# Substitutions in a minibinder against the Trinickia chaperone Tir

Target, the molecular chaperone Tir from Trinickia (possibly a single domain): MANPHYERVLTELSRVLGFTDTHALATGGRIKAGDHIITFIHDEEIDQHHVSVYVDLGKPSSNEKRAFELLLKINFELDASGRGTLSLHPETGHAFYSFKYPLNDVASGQSLLDNLARAVADVAVEGAAAAA

Starting design, an 87-residue minibinder: MSLVEEIKKKYLKENKVVIVAIDEKGKVHVPKFELEGKSSNYGVYFVYYKDGKVEETGFFASTKEELERKVDNYLKDLEEYLERVRK

Predicted starting complex, target first:
């Protein structure tokens, strides 16, 4: 049985974002953010208590050594605060931000959006500081 | 032009949800990461880093004018704060 909060939370997220089809995300839809794709993964056989959120951040800059060092430095701070993980997709080379969001009675679409917005802001702020 | 007017003109002008991050030095970051879709809403999340803490505030509305009204007091308070930290 799928976690009943999965559909609720993604429907609430769709409503906060103003999507007309509020059920599309729960049934496998994705959000496009400019050129980036946000994917929601809930596999009850792997982890029935969380949804995993994957945010495609695009390809790192042309200086791969510097870009990878930057990603690792930012990842250290994200891991220390428990907010998520930066990684590279093994086939496309895109950087991804990912985090798990707990599906329980206090979960909400607004809270999920808050976590996503915070994570994107952290990456932007830390990236600017590390590049300086 | 004030920071309030800059944010309204550059970041609140379109039907999408944007993120505005303000670091501890008062520098404004607007990552190229705008949530879009078949959405009729305007939205902005402010994430600002103050005294070792992070504060988040999101505003949403169905029209640009409504969104601007919701954020007016917040933007004025933010501008006052930024004037203190940038000097």

The target site comprised a helical face from Q110 to V125, a helix end and loop from R15 to T20, and a strand region around I31 to G34. The binder met it mainly with four strands. All structures and changes in binding described here were computed, not measured. Each mutant was made from, and compared with, the incumbent, the best design up to that point.

## E to R at position 56

Changing E to R at position 56 made predicted affinity far lower. Binder E56, on strand 4, had formed a salt bridge with target R118, whereas the mutant could not be placed reliably. Repulsion between the two arginines was a likely cause.

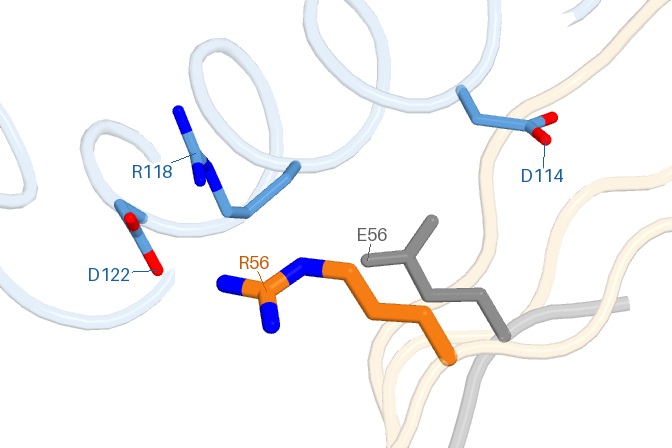
E to R at position 56 near target D114, R118 and D122, with the old side chain gray, the new one orange and target residues blue. Throughout, dashed lines are the polar contacts of just the one model drawn; the text follows the consensus of the predictions, so the two can differ.

## Y to H at position 49

With Y to H at position 49, the design ranked far lower. The tyrosine, on strand 3, had hydrogen-bonded to the side chain and backbone of target D122 and lain against V125. No dependable complex emerged with histidine, which was probably too short to reproduce these interactions.

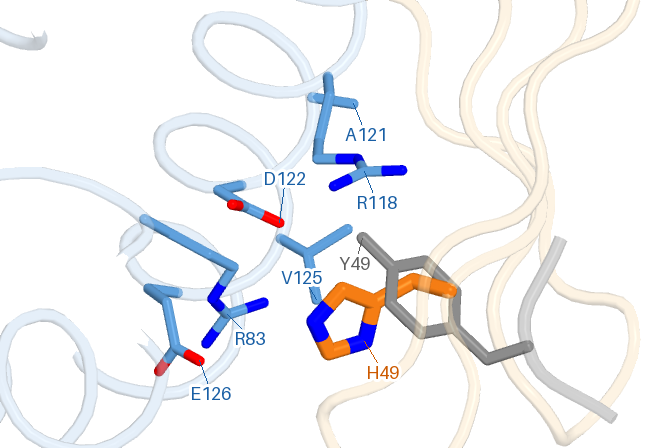
Y to H at position 49, with target A121, D122 and V125.

## F to G at position 60

The substitution F to G at position 60 was predicted to weaken binding. The phenylalanine, on strand 4, had covered target V16 and L113, and without it the binding mode was uncertain. Glycine removes that nonpolar cover and may also have loosened the strand.

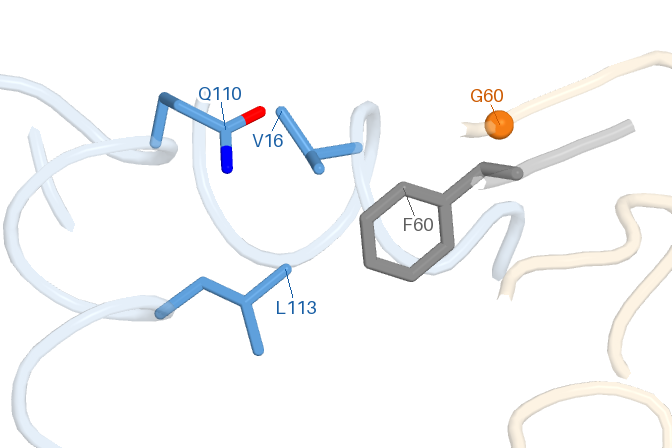
F to G at position 60, with target V16, Q110 and L113.

## Y to K at position 49

Y to K at position 49 gave a much poorer predicted binder, whose position on the target was unresolved. Lysine could in principle pair with target D122, but charge apparently did not replace a rigid ring that rested on V125 and positioned a hydroxyl.

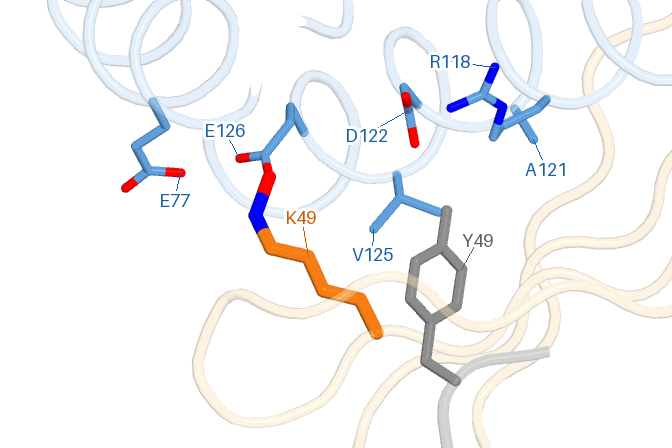
Y to K at position 49, with target R118, D122, V125 and E126.

## H to M at position 29

Predicted affinity was much lower after the change of H to M at position 29. The histidine, on strand 2, had touched target V125, and the mutant had no well-defined placement. Methionine ordinarily suits a valine neighbor, so this contact did not explain the loss.

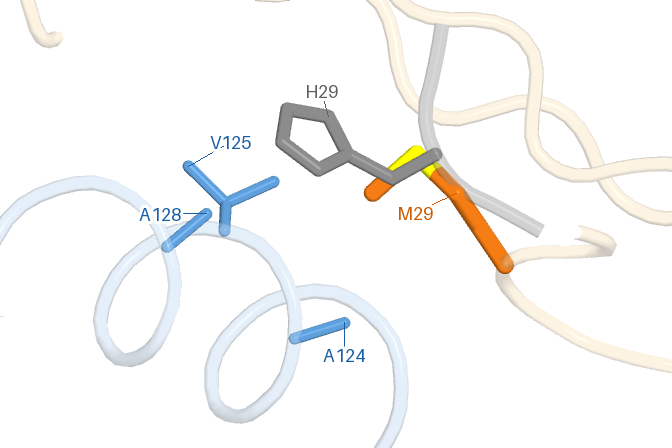
H to M at position 29, overlaid on the earlier design's pose, with target A124, V125 and A128.

## E to Q at position 36

The mutant with E to Q at position 36 ranked about level with the incumbent, which was retained. This loop glutamate had made a main-chain hydrogen bond with target K32; the glutamine only grazed K32 and F19. Neither that bond nor the charge appeared essential.

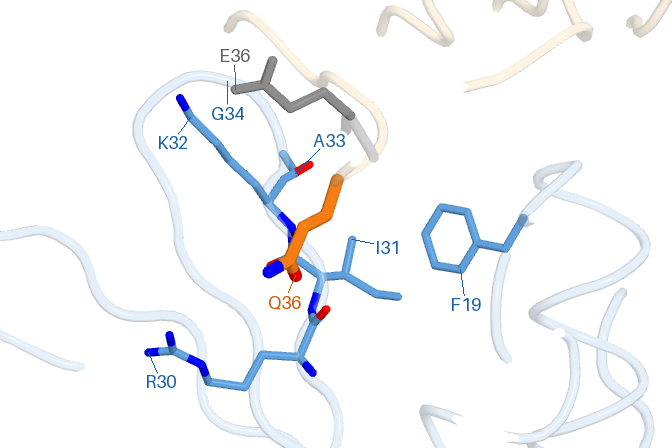
E to Q at position 36, with target F19, I31 and K32.

## F to D at position 60

Replacing F with D at position 60 was predicted to weaken binding greatly, and no credible arrangement was found. A carboxylate beside target V16 and L113 would lose water without gaining a partner, which may explain why it fared worse than glycine.

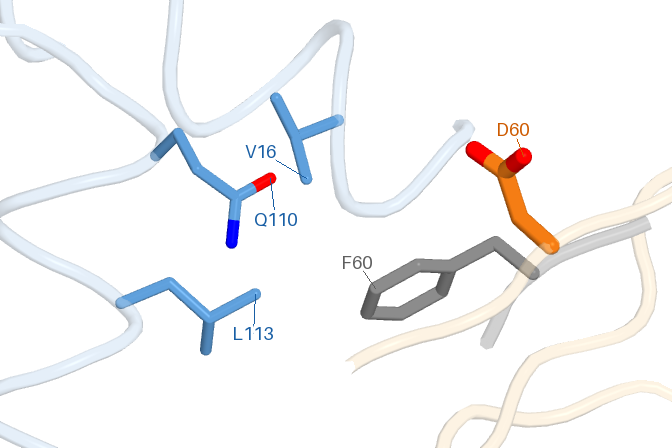
F to D at position 60, with target V16, Q110 and L113.

## F to V at position 33

F to V at position 33 ranked lower. From strand 2, the phenylalanine had reached into a pocket lined by target A33, H36, I38, V55 and V120. The mutant's placement was doubtful, and valine was presumably too small to fill the space.

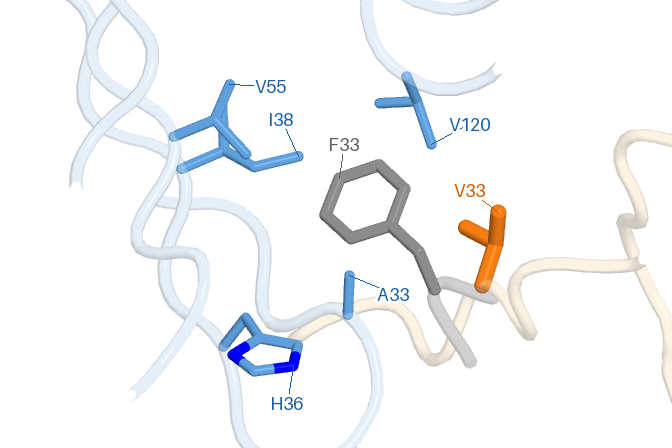
F to V at position 33, overlaid on the earlier design's pose, with target A33, H36, I38, V55 and V120.

## V to F at position 47

Changing V to F at position 47 made predicted affinity higher, and this mutant became the incumbent. The valine, on strand 3, had reached only target A121, whereas the ring spread across A117, R118 and A121. Binder I19 also gained contact with A121, while binder E56 lost its packing and salt bridge with R118. Small alanines leave room on a helix face for a large side chain, and the added coverage probably outweighed the lost ion pair.

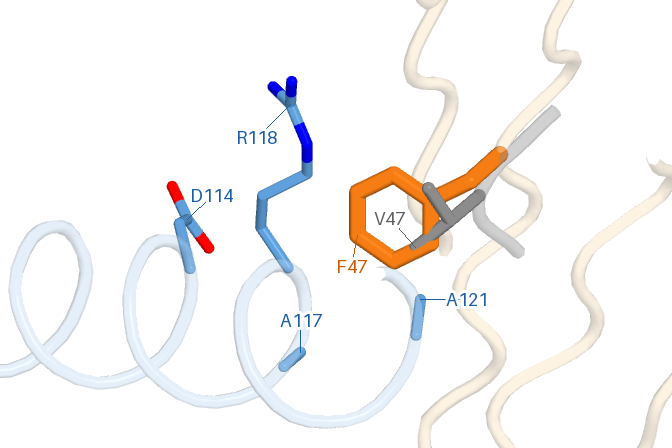
V to F at position 47, with target A117, R118 and A121.

## F to Y at position 33

F to Y at position 33 produced a poorer predicted binder. In the incumbent, the phenylalanine contacted target A33, I38, L116 and V120; tyrosine kept only A33 and V120. The largely nonpolar pocket seemed to accommodate the added hydroxyl badly.

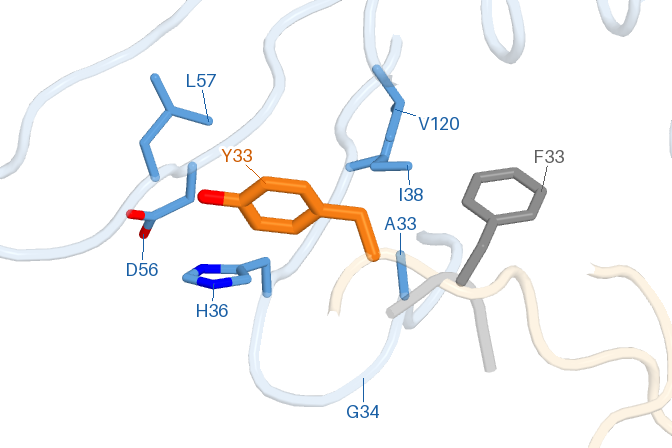
F to Y at position 33, with target A33, I38 and V120.

## L to H at position 35

Predicted affinity was essentially unchanged by L to H at position 35, and the substitution was not kept. The loop leucine had rested on target L17, and histidine touched F19 as well. However, main-chain hydrogen bonds from binder E34 to target G34 and from binder E36 to target K32 disappeared, perhaps offsetting the gain.

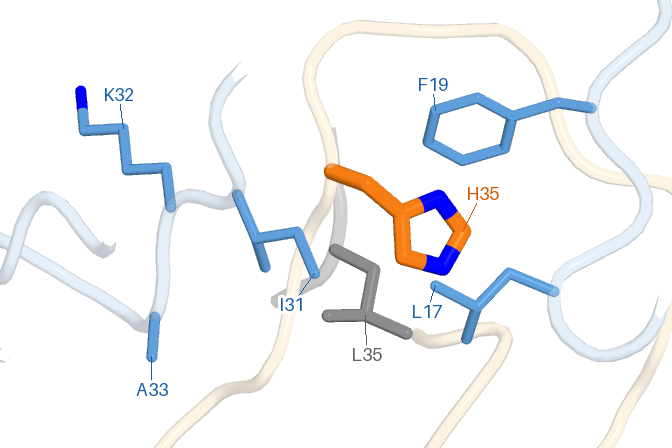
L to H at position 35, with target L17, F19 and K32.

## L to Q at position 35 and F to N at position 60

Together, L to Q at position 35 and F to N at position 60 left the ranking about the same, and neither was adopted. Glutamine merely brushed target L17 and F19, and asparagine gave up the contact with target L113. Binder E34, E36 and S39 lost hydrogen bonds to the target backbone, but binder K32 gained one with target G34, and binder F33 reached target L17 and I31. These gains may have compensated. The ring at position 60 was evidently dispensable in this combination.

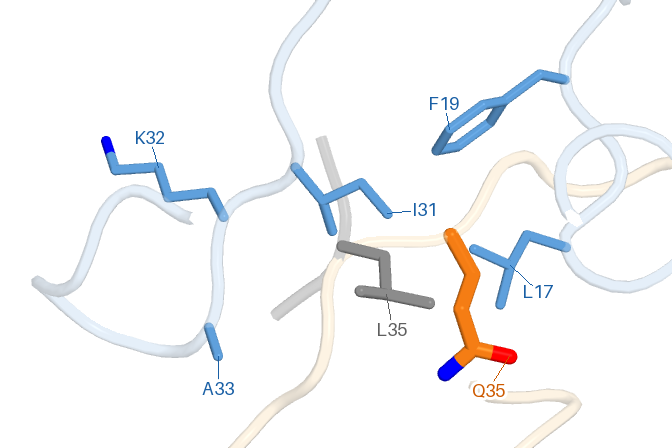
L to Q at position 35, with target L17, F19 and I31.

## E to P at position 34 and S to T at position 39

The pair E to P at position 34 and S to T at position 39 ranked far lower and yielded no trustworthy complex. Binder E34 had paired through its main chain with target G34, while binder S39, in a loop, had hydrogen-bonded to the backbone of target L17 and touched F19. Proline lacks an amide hydrogen and could disrupt strand pairing, and threonine's methyl could crowd the loop. Their effects were not separated.

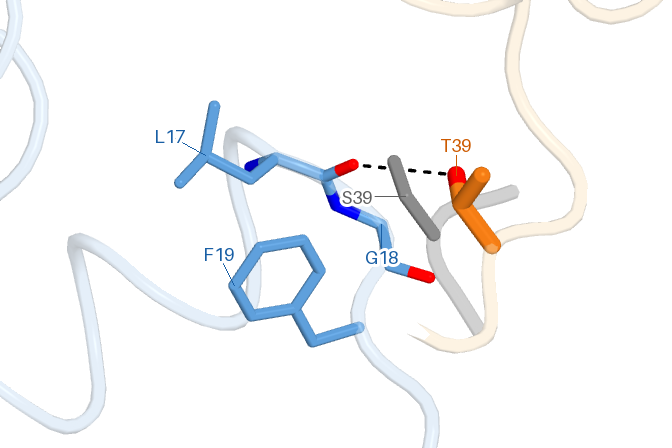
S to T at position 39, with target L17, G18 and F19.

## P to V at position 31 and L to H at position 35

Combining P to V at position 31 with L to H at position 35 was predicted to strengthen binding, and both were carried forward. On strand 2, the proline had contacted target V120 and A124; valine contacted target A33 and V120. The histidine now hydrogen-bonded to the backbone of target L17 and lay against F19. Binder V17 gained target L17, and binder H29 gained target A124. The earlier main-chain bonds of binder E34 and E36 were lost, and binder K32 paired with target G34.

Because histidine alone had been neutral, valine appeared to contribute, perhaps by favoring a more regular strand. It was never tested alone, so the gain may have required both.

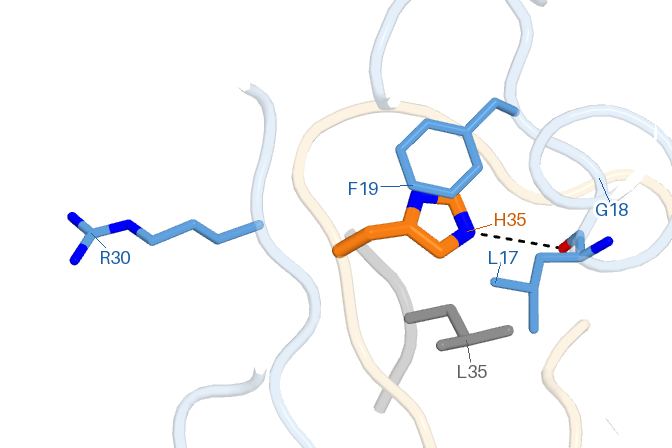
L to H at position 35, with the old binder overlaid on the new pose, beside target L17, G18 and F19.

## K to S at position 16 and E to Q at position 56

K to S at position 16 with E to Q at position 56 made little difference to predicted affinity, and the incumbent stood. Neither original residue was in persistent contact with the target. The loop serine only skimmed target L17, and the glutamine D114, while binder S40 gained a hydrogen bond to the backbone of target G18. A neutral residue at position 56 thus seemed acceptable in this background.

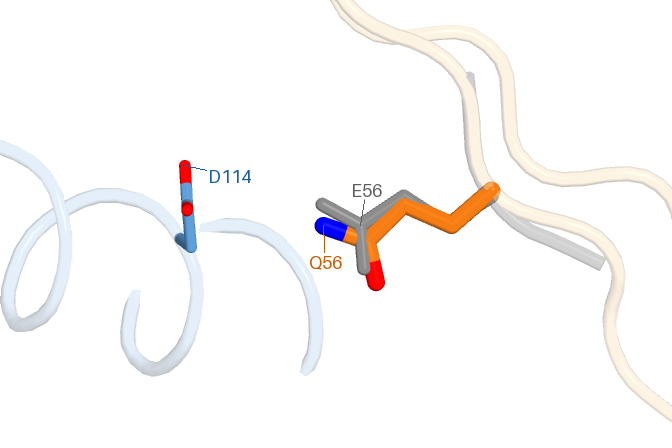
E to Q at position 56, with target D114.

## F to E at position 47

Predicted affinity was far lower with F to E at position 47, and the mutant had no settled binding mode. The ring had covered target A117, R118 and A121. Although glutamate might pair with R118, it probably placed a charge over the alanines, where both valine and phenylalanine had supplied nonpolar surface.

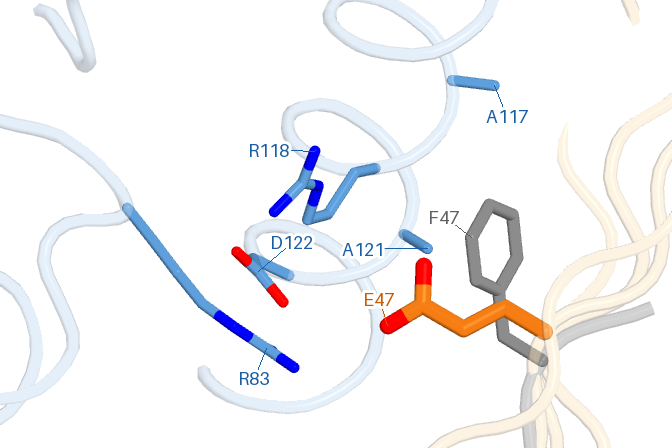
F to E at position 47, with target A117, R118 and A121.

## The final design and the preferences of the site

The best design carried P to V at position 31, L to H at position 35 and V to F at position 47. It ranked far higher than the starting design, and its interface was predicted with confidence.

Final sequence: MSLVEEIKKKYLKENKVVIVAIDEKGKVHVVKFEHEGKSSNYGVYFFYYKDGKVEETGFFASTKEELERKVDNYLKDLEEYLERVRK

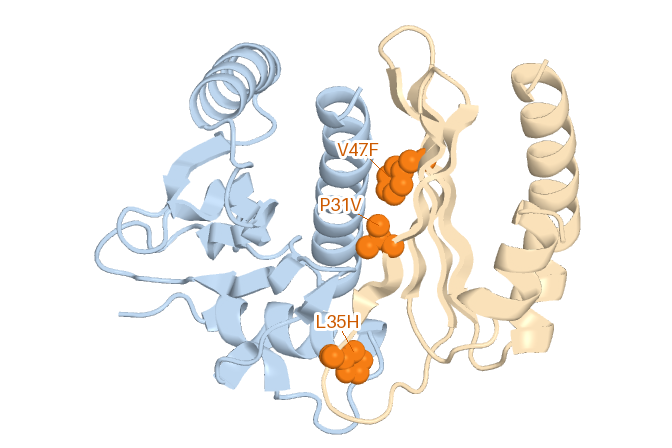
The final complex, with the target pale blue, the binder pale orange and side chains that differ from the start as orange spheres.

The predictions favored aromatic coverage of the target helix. Binder position 47 did best with phenylalanine over target A117, R118 and A121, and position 49 with tyrosine, which both bonded to target D122 and covered V125. Binder Y45, bonded to target Q110 and D114, and binder I19 also lay on this helix but were never varied. Position 33 called for a large, wholly nonpolar ring in the pocket around target I38, L116 and V120.

Along the target strand and loop, the predictions favored valine at binder position 31 together with histidine at 35, with binder K32 and E34 pairing through their main chains with target G34 and K32, respectively. Histidine was preferred to methionine at binder position 29. Phenylalanine at 60 helped in the starting design but was replaceable in one later double mutant.

The predictions argued against acidic residues at binder positions 47 and 60, arginine at 56, histidine or lysine at 49, valine or tyrosine at 33, and proline at 34 combined with threonine at 39.